Redesigning a minibinder against rubrerythrin

The starting design was an 85-residue minibinder that rested its second and third helices on rubrerythrin from Frankiaceae. Helix 2 lay across a target helix and a proline-rich loop, while helix 3 met that loop and the target's N-terminus.

Target: MDEQDFRAAARDLSRLDHLDVPELEVVYKLERTSGFFYFQLADSLRNEEAAELLRRNGRGEWGHASRMQQALTIKLGCPYEPSADLEGGYPLGPPPPVDAALLAAIARGERAGDADYQRWAGTEPDPNVARLLRINGREDSQHADRVARVSALLDADM

Starting binder: MEELFEEYLEFLEELKKKASPDLRRRLERMLKEVQIPQYRYFESKVKEAKEAGASEEKIKKIEDRAKKWVEEFKEYFRRLVEEDQ

Folding the sequences together gives this model.
Amino acid sequence: MDEQDFRAAARDLSRLDHLDVPELEVVYKLERTSGFFYFQLADSLRNEEAAELLRRNGRGEWGHASRMQQALTIKLGCPYEPSADLEGGYPLGPPPPVDAALLAAIARGERAGDADYQRWAGTEPDPNVARLLRINGREDSQHADRVARVSALLDADM
Amino acid sequence: MEELFEEYLEFLEELKKKASPDLRRRLERMLKEVQIPQYRYFESKVKEAKEAGASEEKIKKIEDRAKKWVEEFKEYFRRLVEEDQ
Repeated sequence: MDEQDFRAAARDLSRLDHLDVPELEVVYKLERTSGFFYFQLADSLRNEEAAELLRRNGRGEWGHASRMQQALTIKLGCPYEPSADLEGGYPLGPPPPVDAALLAAIARGERAGDADYQRWAGTEPDPNVARLLRINGREDSQHADRVARVSALLDADM
Repeated sequence: MEELFEEYLEFLEELKKKASPDLRRRLERMLKEVQIPQYRYFESKVKEAKEAGASEEKIKKIEDRAKKWVEEFKEYFRRLVEEDQ
């Protein structure tokens, strides 16, 4: 399944303490994928307030990808342009139904992403790259908070 | 690969004729923002495999994944249009 590639990549990265160029490219691709996922979920909702919160997270994930492009530029010493393969992310199937279990899993994944980013930043020798990683991590926890708000909104609609 | 996606685009054009204006916008947004970039993933994987000298079996496996991906979305959108009516 296409989602297995996404999950496998994330799991492999979570085992690492340090990211070099190839791993940063995978993180870029994963952040593009996360944005696509949020846009798909938002598009499936009838509650416009909840949908906008998910779209905000999706735009945030693409902001994380942009910071990974900046990190790659720093590490390579020259402008980095992602390939179309990386910009397209990992393929996703149709969006699953949005329910409380899915939203809880997404929030847990975002908090785990924060922990991963902080760990990677801790071994990063370039202070500018480390700062970019920490910003992405902190924002992942903000995304988890927004997902909790989505869950509350959808519960109120019941 | 090109033929697969061209057939899919034709499917979407026919499906949009049945969709409400709001659903048509949603279909177009999903195509532009998600599916076109993700189709490029499959194109890149086939190209990469060919350049690496991968077997015909390996290349067909990638192409079969792309076909399954297209068929899943065709069914998903078909259901959305049916529910919209």

Every structure and binding outcome here came from prediction, and none was measured. Each variant was compared with its parent, the best design up to that point. Residues belong to the binder unless marked as the target's.

The first variant combined Y41->K and Y76->I. Y41, on helix 2, had hydrogen-bonded to target D5 and lain against target K29 and P91, while Y76, on helix 3, covered target P94 and P95. Computed binding fell sharply, and the binder could not be placed reliably. Rings stack well on prolines, so losing two may have removed important support.

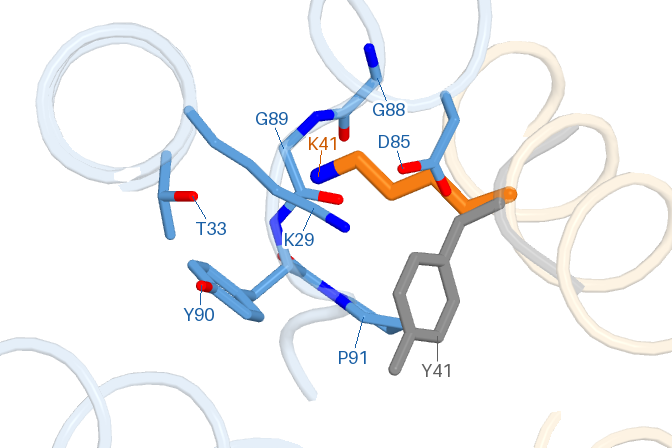
Y41->K overlaid on the parent's pose near target K29 and P91, with the old side chain gray, the new one orange and target residues blue. Throughout, dashed lines are the polar contacts of just the one model drawn; the text follows the consensus of the predictions, so the two can differ.

Next came Q38->Y and F42->Y. Both original residues touched target P91, and Q38 also hydrogen-bonded to the backbone of target Y90 and L92. Computed binding went down. The tyrosines still met the loop, but Y38 made neither hydrogen bond, a possible cost.

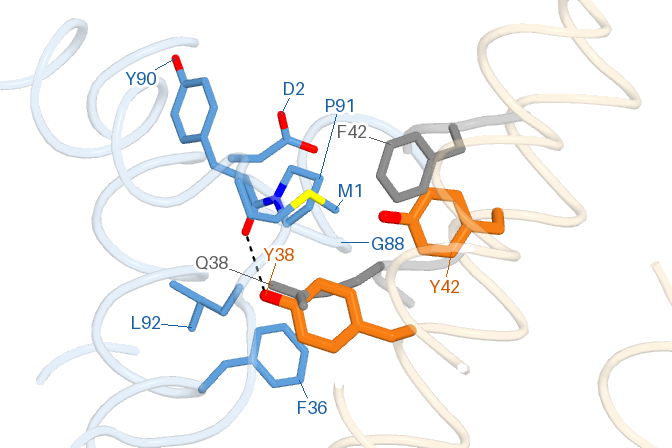
Q38->Y and F42->Y beside target Y90, P91 and L92.

P37->N and F42->E replaced residues resting on target F36 and P91, respectively. The pair lowered computed binding. N37 kept its contact, but E42 only grazed the proline, probably a poor partner for a carboxylate.

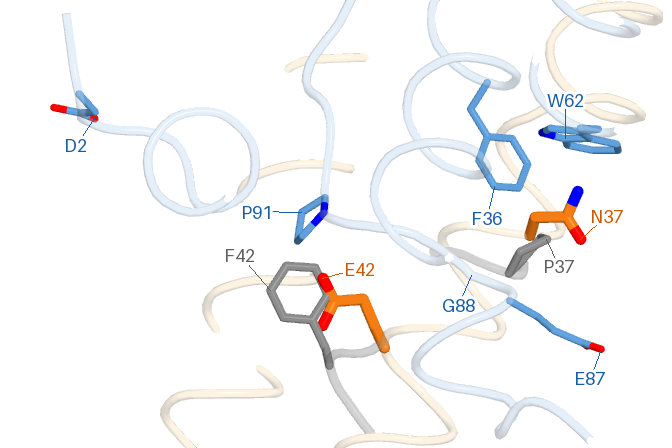
P37->N and F42->E near target F36 and P91.

Q38->R with F42->E again altered two neighbours of target P91. Computed binding dropped steeply, leaving no dependable pose. Two charges may have been hard to accommodate against this largely nonpolar loop.

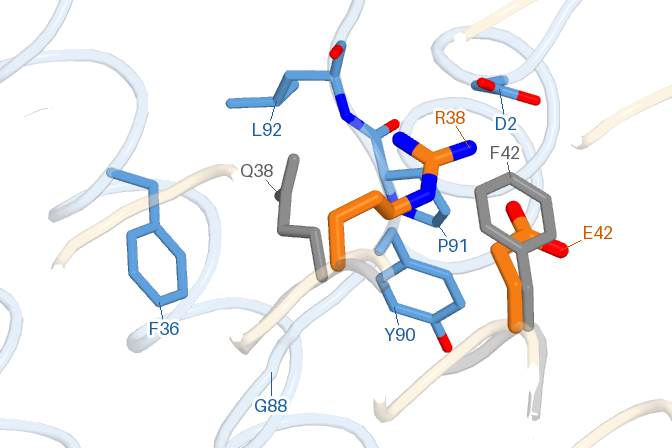
Q38->R and F42->E overlaid on the parent's pose by target Y90, P91 and L92.

Q38->M changed the loop-binding glutamine, and R65->Q replaced a helix 3 arginine salt-bridged to target D2 and D5. Computed binding declined. M38 touched the loop without hydrogen bonds and Q65 had no steady partner, so the lost polar contacts could have been responsible.

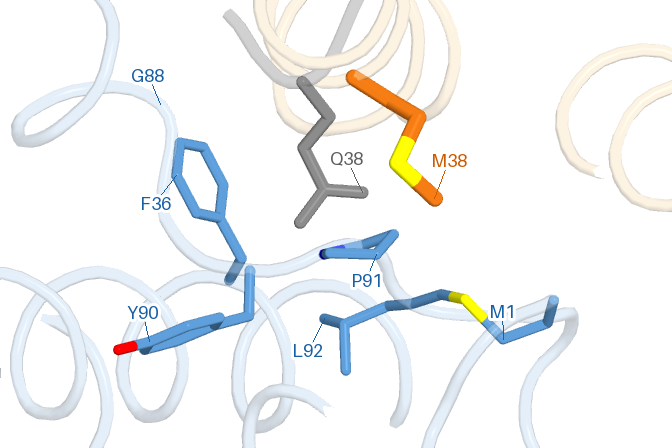
Q38->M beside target Y90, P91 and L92.

R26->D removed a hydrogen bond to the backbone of target D43, while Y41->Q removed the ring beside target K29 and P91. Computed binding went up, and this variant became the parent. D26 formed a salt bridge with target R46, and Q41 hydrogen-bonded to the backbone of target G89. Either could have helped.

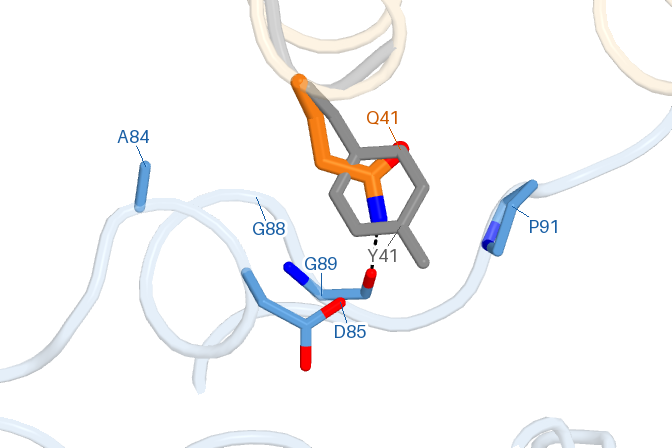
Y41->Q near target D85, G89 and P91, with the old binder overlaid on the new pose.

E33->I replaced a helix 2 glutamate close to the similarly charged target D43. It came with K58->E, at a helix 3 site without steady contact. Computed binding rose, and both were kept. I33 settled against target F39, R29 regained a salt bridge to target D43, and E58 found no partner. Trading repulsion for hydrophobic contact was the likely benefit, although neither replacement was tested alone.

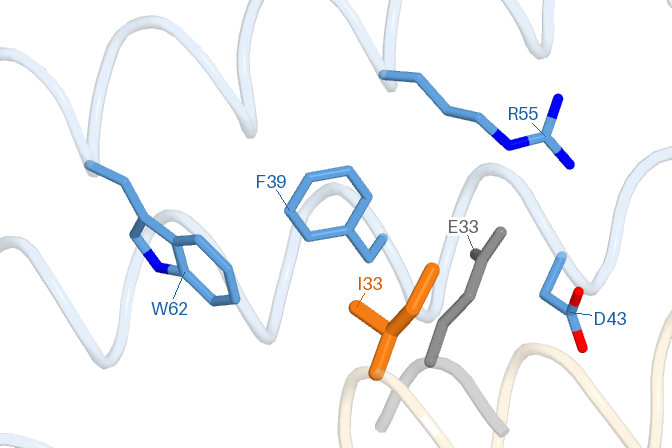
E33->I among target F39, D43 and W62.

The next variant carried P37->L and K45->E. P37 had touched target F36, and K45 had salt-bridged to target D85 while lying near target K29. There was a large fall in computed binding, with no trustworthy pose. Removing proline may have reshaped helix 2, or E45 may have repelled target D85.

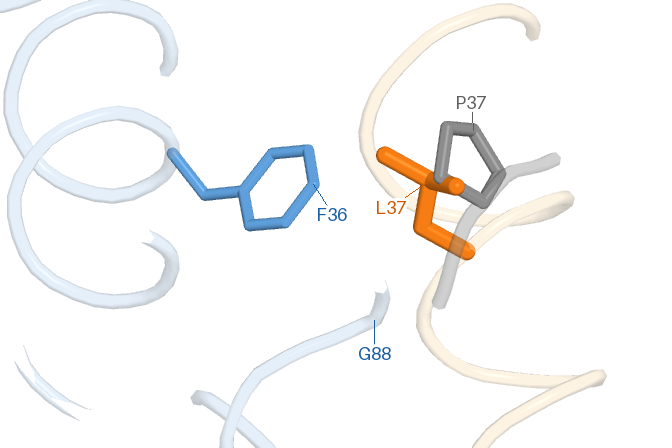
P37->L near target F36 and G88.

D26->R and Q41->Y restored two starting residues, alongside R78->K outside the interface. D26 had paired with target R46, and Q41 had hydrogen-bonded to target D85 and G89. Computed binding went far down. R26 returned to the backbone of target D43, and Y41 leaned on target K29 and P91 without glutamine's hydrogen bonds, plausibly a costly exchange.

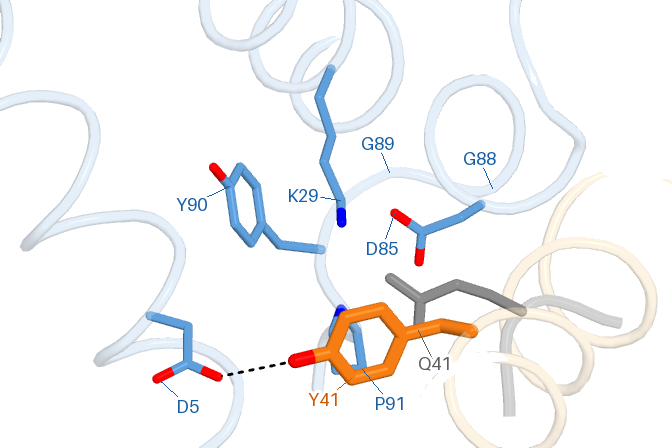
Q41->Y among target K29, D85, G89 and P91.

D26->R, again giving up the bridge to target R46, was then paired with E48->K, at a helix 2 site lacking steady contact. Computed binding increased, making this the parent. R26 bonded to the backbone of target D43, and K48 brushed target S83 and D85, where a positive charge may have suited the aspartate. This suggested that R26 alone had not caused the preceding loss.

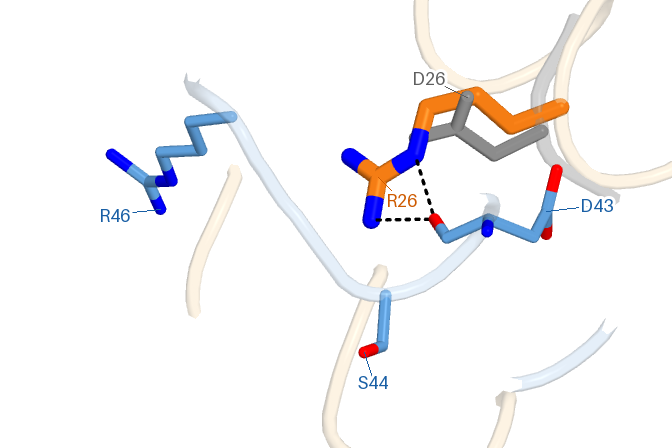
D26->R beside target D43, S44 and R46.

Q38->F, Q41->H and E72->L came together. Q38 had hydrogen-bonded to the loop backbone, Q41 had bonded to target D85, and E72 had touched target P94. Computed binding sank markedly. F38 kept only target P91, H41 bonded to target D5 and K29 instead, and L72 stayed on target P94. Losing both glutamines' hydrogen bonds may explain the result.

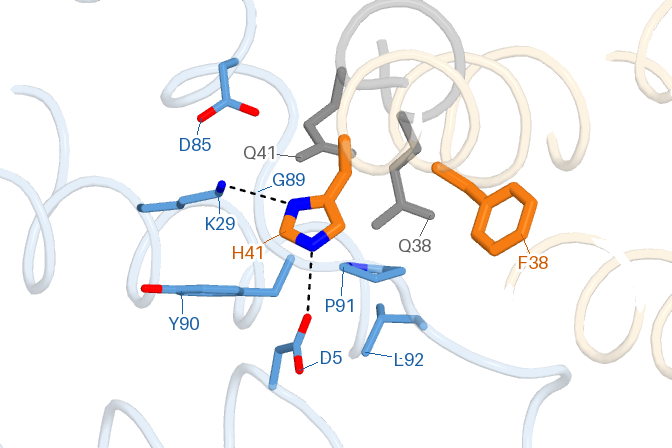
Q41->H and Q38->F near target D5, K29, D85 and P91.

Another variant joined K45->Q, A66->F and E72->A. K45 had sat near the positive target K29, A66 had no steady contact, and E72 lay on target P94. Computed binding went up, and all three were carried forward. Q45 hydrogen-bonded to target D2, A72 kept the proline contact, and F66 stayed off the target. Q41 and S44 gained bonds to the target backbone while Q38 lost its own. Relief of charge repulsion may have contributed.

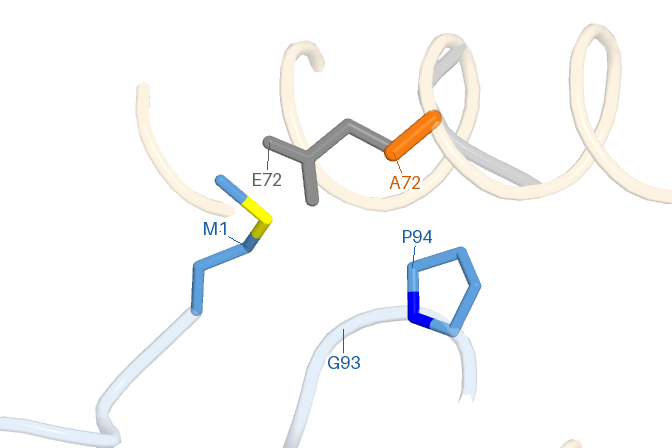
E72->A beside target M1, G93 and P94.

R26->N and V34->Y changed the arginine on target D43 and a valine against target F36 and Q40. Computed binding fell a long way. N26 scarcely reached the target, and although Y34 hydrogen-bonded to target F39 and D43, I33 lost target F39 and W62. The larger ring may have displaced its neighbour.

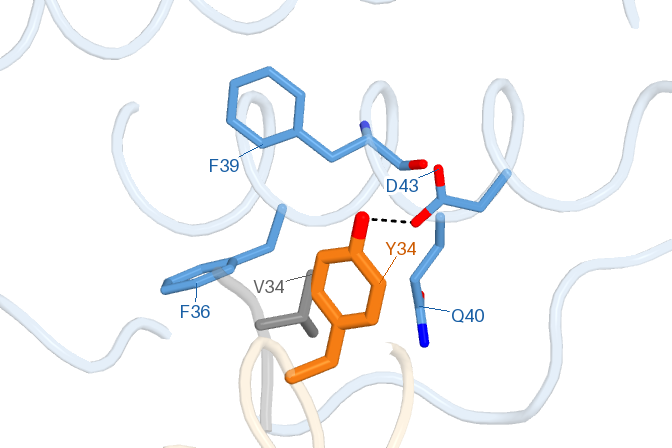
V34->Y among target F36, F39, Q40 and D43.

Q41->Y was then combined with W69->Q. Q41 had bonded to target D85 and G89, while W69, on helix 3, touched target M1 and bonded to the backbone of target L92. The result was much lower computed binding. Y41 turned to target D5, K29 and P91, and Q69 touched only target D2, probably loosening both helices' hold on the loop.

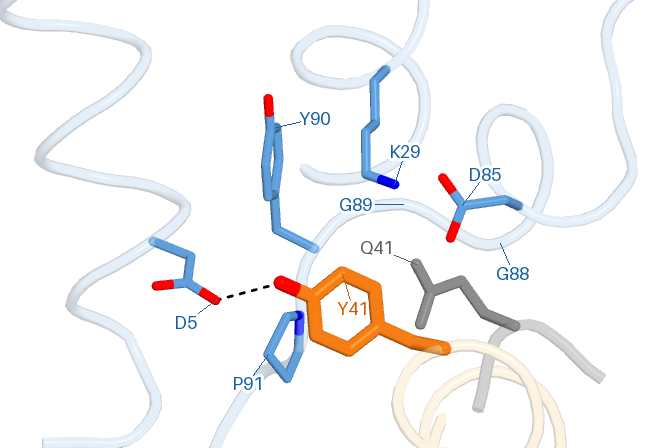
Q41->Y near target D5, K29, D85 and P91.

P37->I and Q41->R replaced the proline on target F36 and the glutamine on target D85. Computed binding dropped heavily. Both newcomers kept similar packing, but R41 made no hydrogen bonds to target D85. Contacts from R26, M30 and I33 also thinned, suggesting a shifted helix 2.

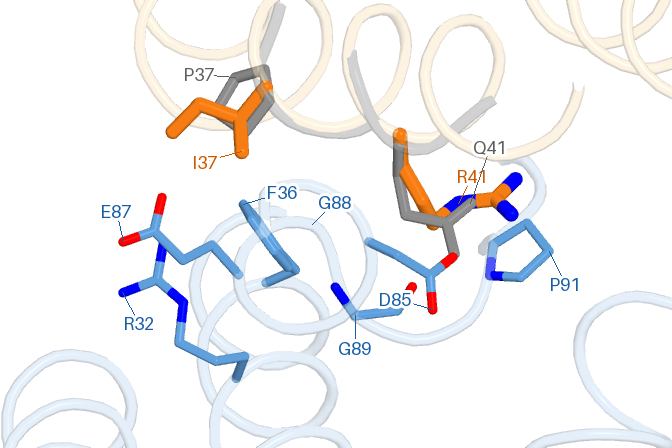
Q41->R and P37->I near target F36, D85, G89 and P91.

I33->M, P37->N and W69->I altered contacts with target F39 and W62, target F36, and target M1 and L92, respectively. Computed binding went down substantially. M33 and N37 retained their partners, but I69 hardly reached the loop. Losing tryptophan's reach and hydrogen bond was one plausible cause.

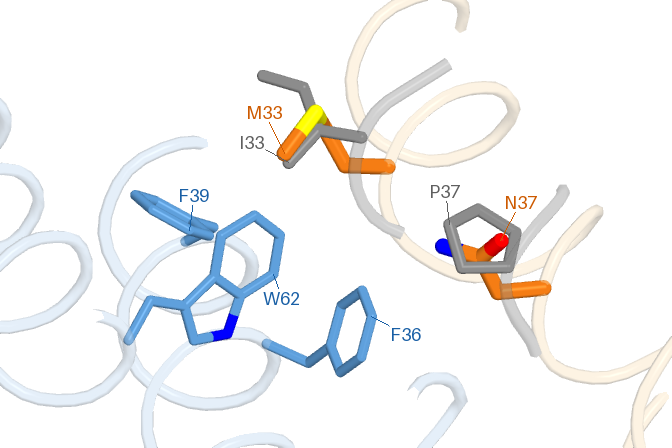
I33->M and P37->N beside target F36, F39 and W62.

The best design overall carried E33->I, Y41->Q, K45->Q, E48->K, K58->E, A66->F and E72->A. Its computed binding was far above the start's, and its interface was predicted with confidence.

Final binder: MEELFEEYLEFLEELKKKASPDLRRRLERMLKIVQIPQYRQFESQVKKAKEAGASEEEIKKIEDRFKKWVEAFKEYFRRLVEEDQ

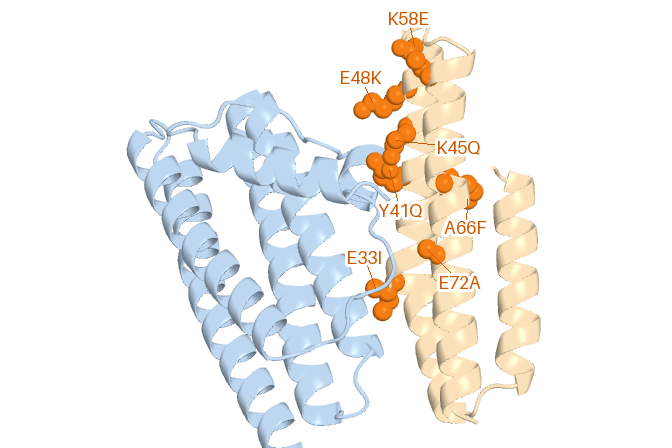
The final complex, with the target pale blue, the binder pale orange and side chains that differ from the start as orange spheres.

The predictions favor a helix 2 with a nonpolar face, in which M30, I33, V34 and P37 cover target F36, F39, Q40 and W62, flanked by R26 and R29 at target D43. Further along, they favor polar partners for the target's acids: Q41, S44 and K48 around target D85, and Q45 and R65 at target D2. Against the target loop from P91 to P95, they favor Q38 and the rings of F42, W69, F73 and Y76, with alanine sufficient at position 72.

They argue against a ring or positive charge at 41, bulk at 34, acid at 33 or 42, and replacing P37, Q38 or W69. Because every variant changed several residues, these preferences are inferences from combinations.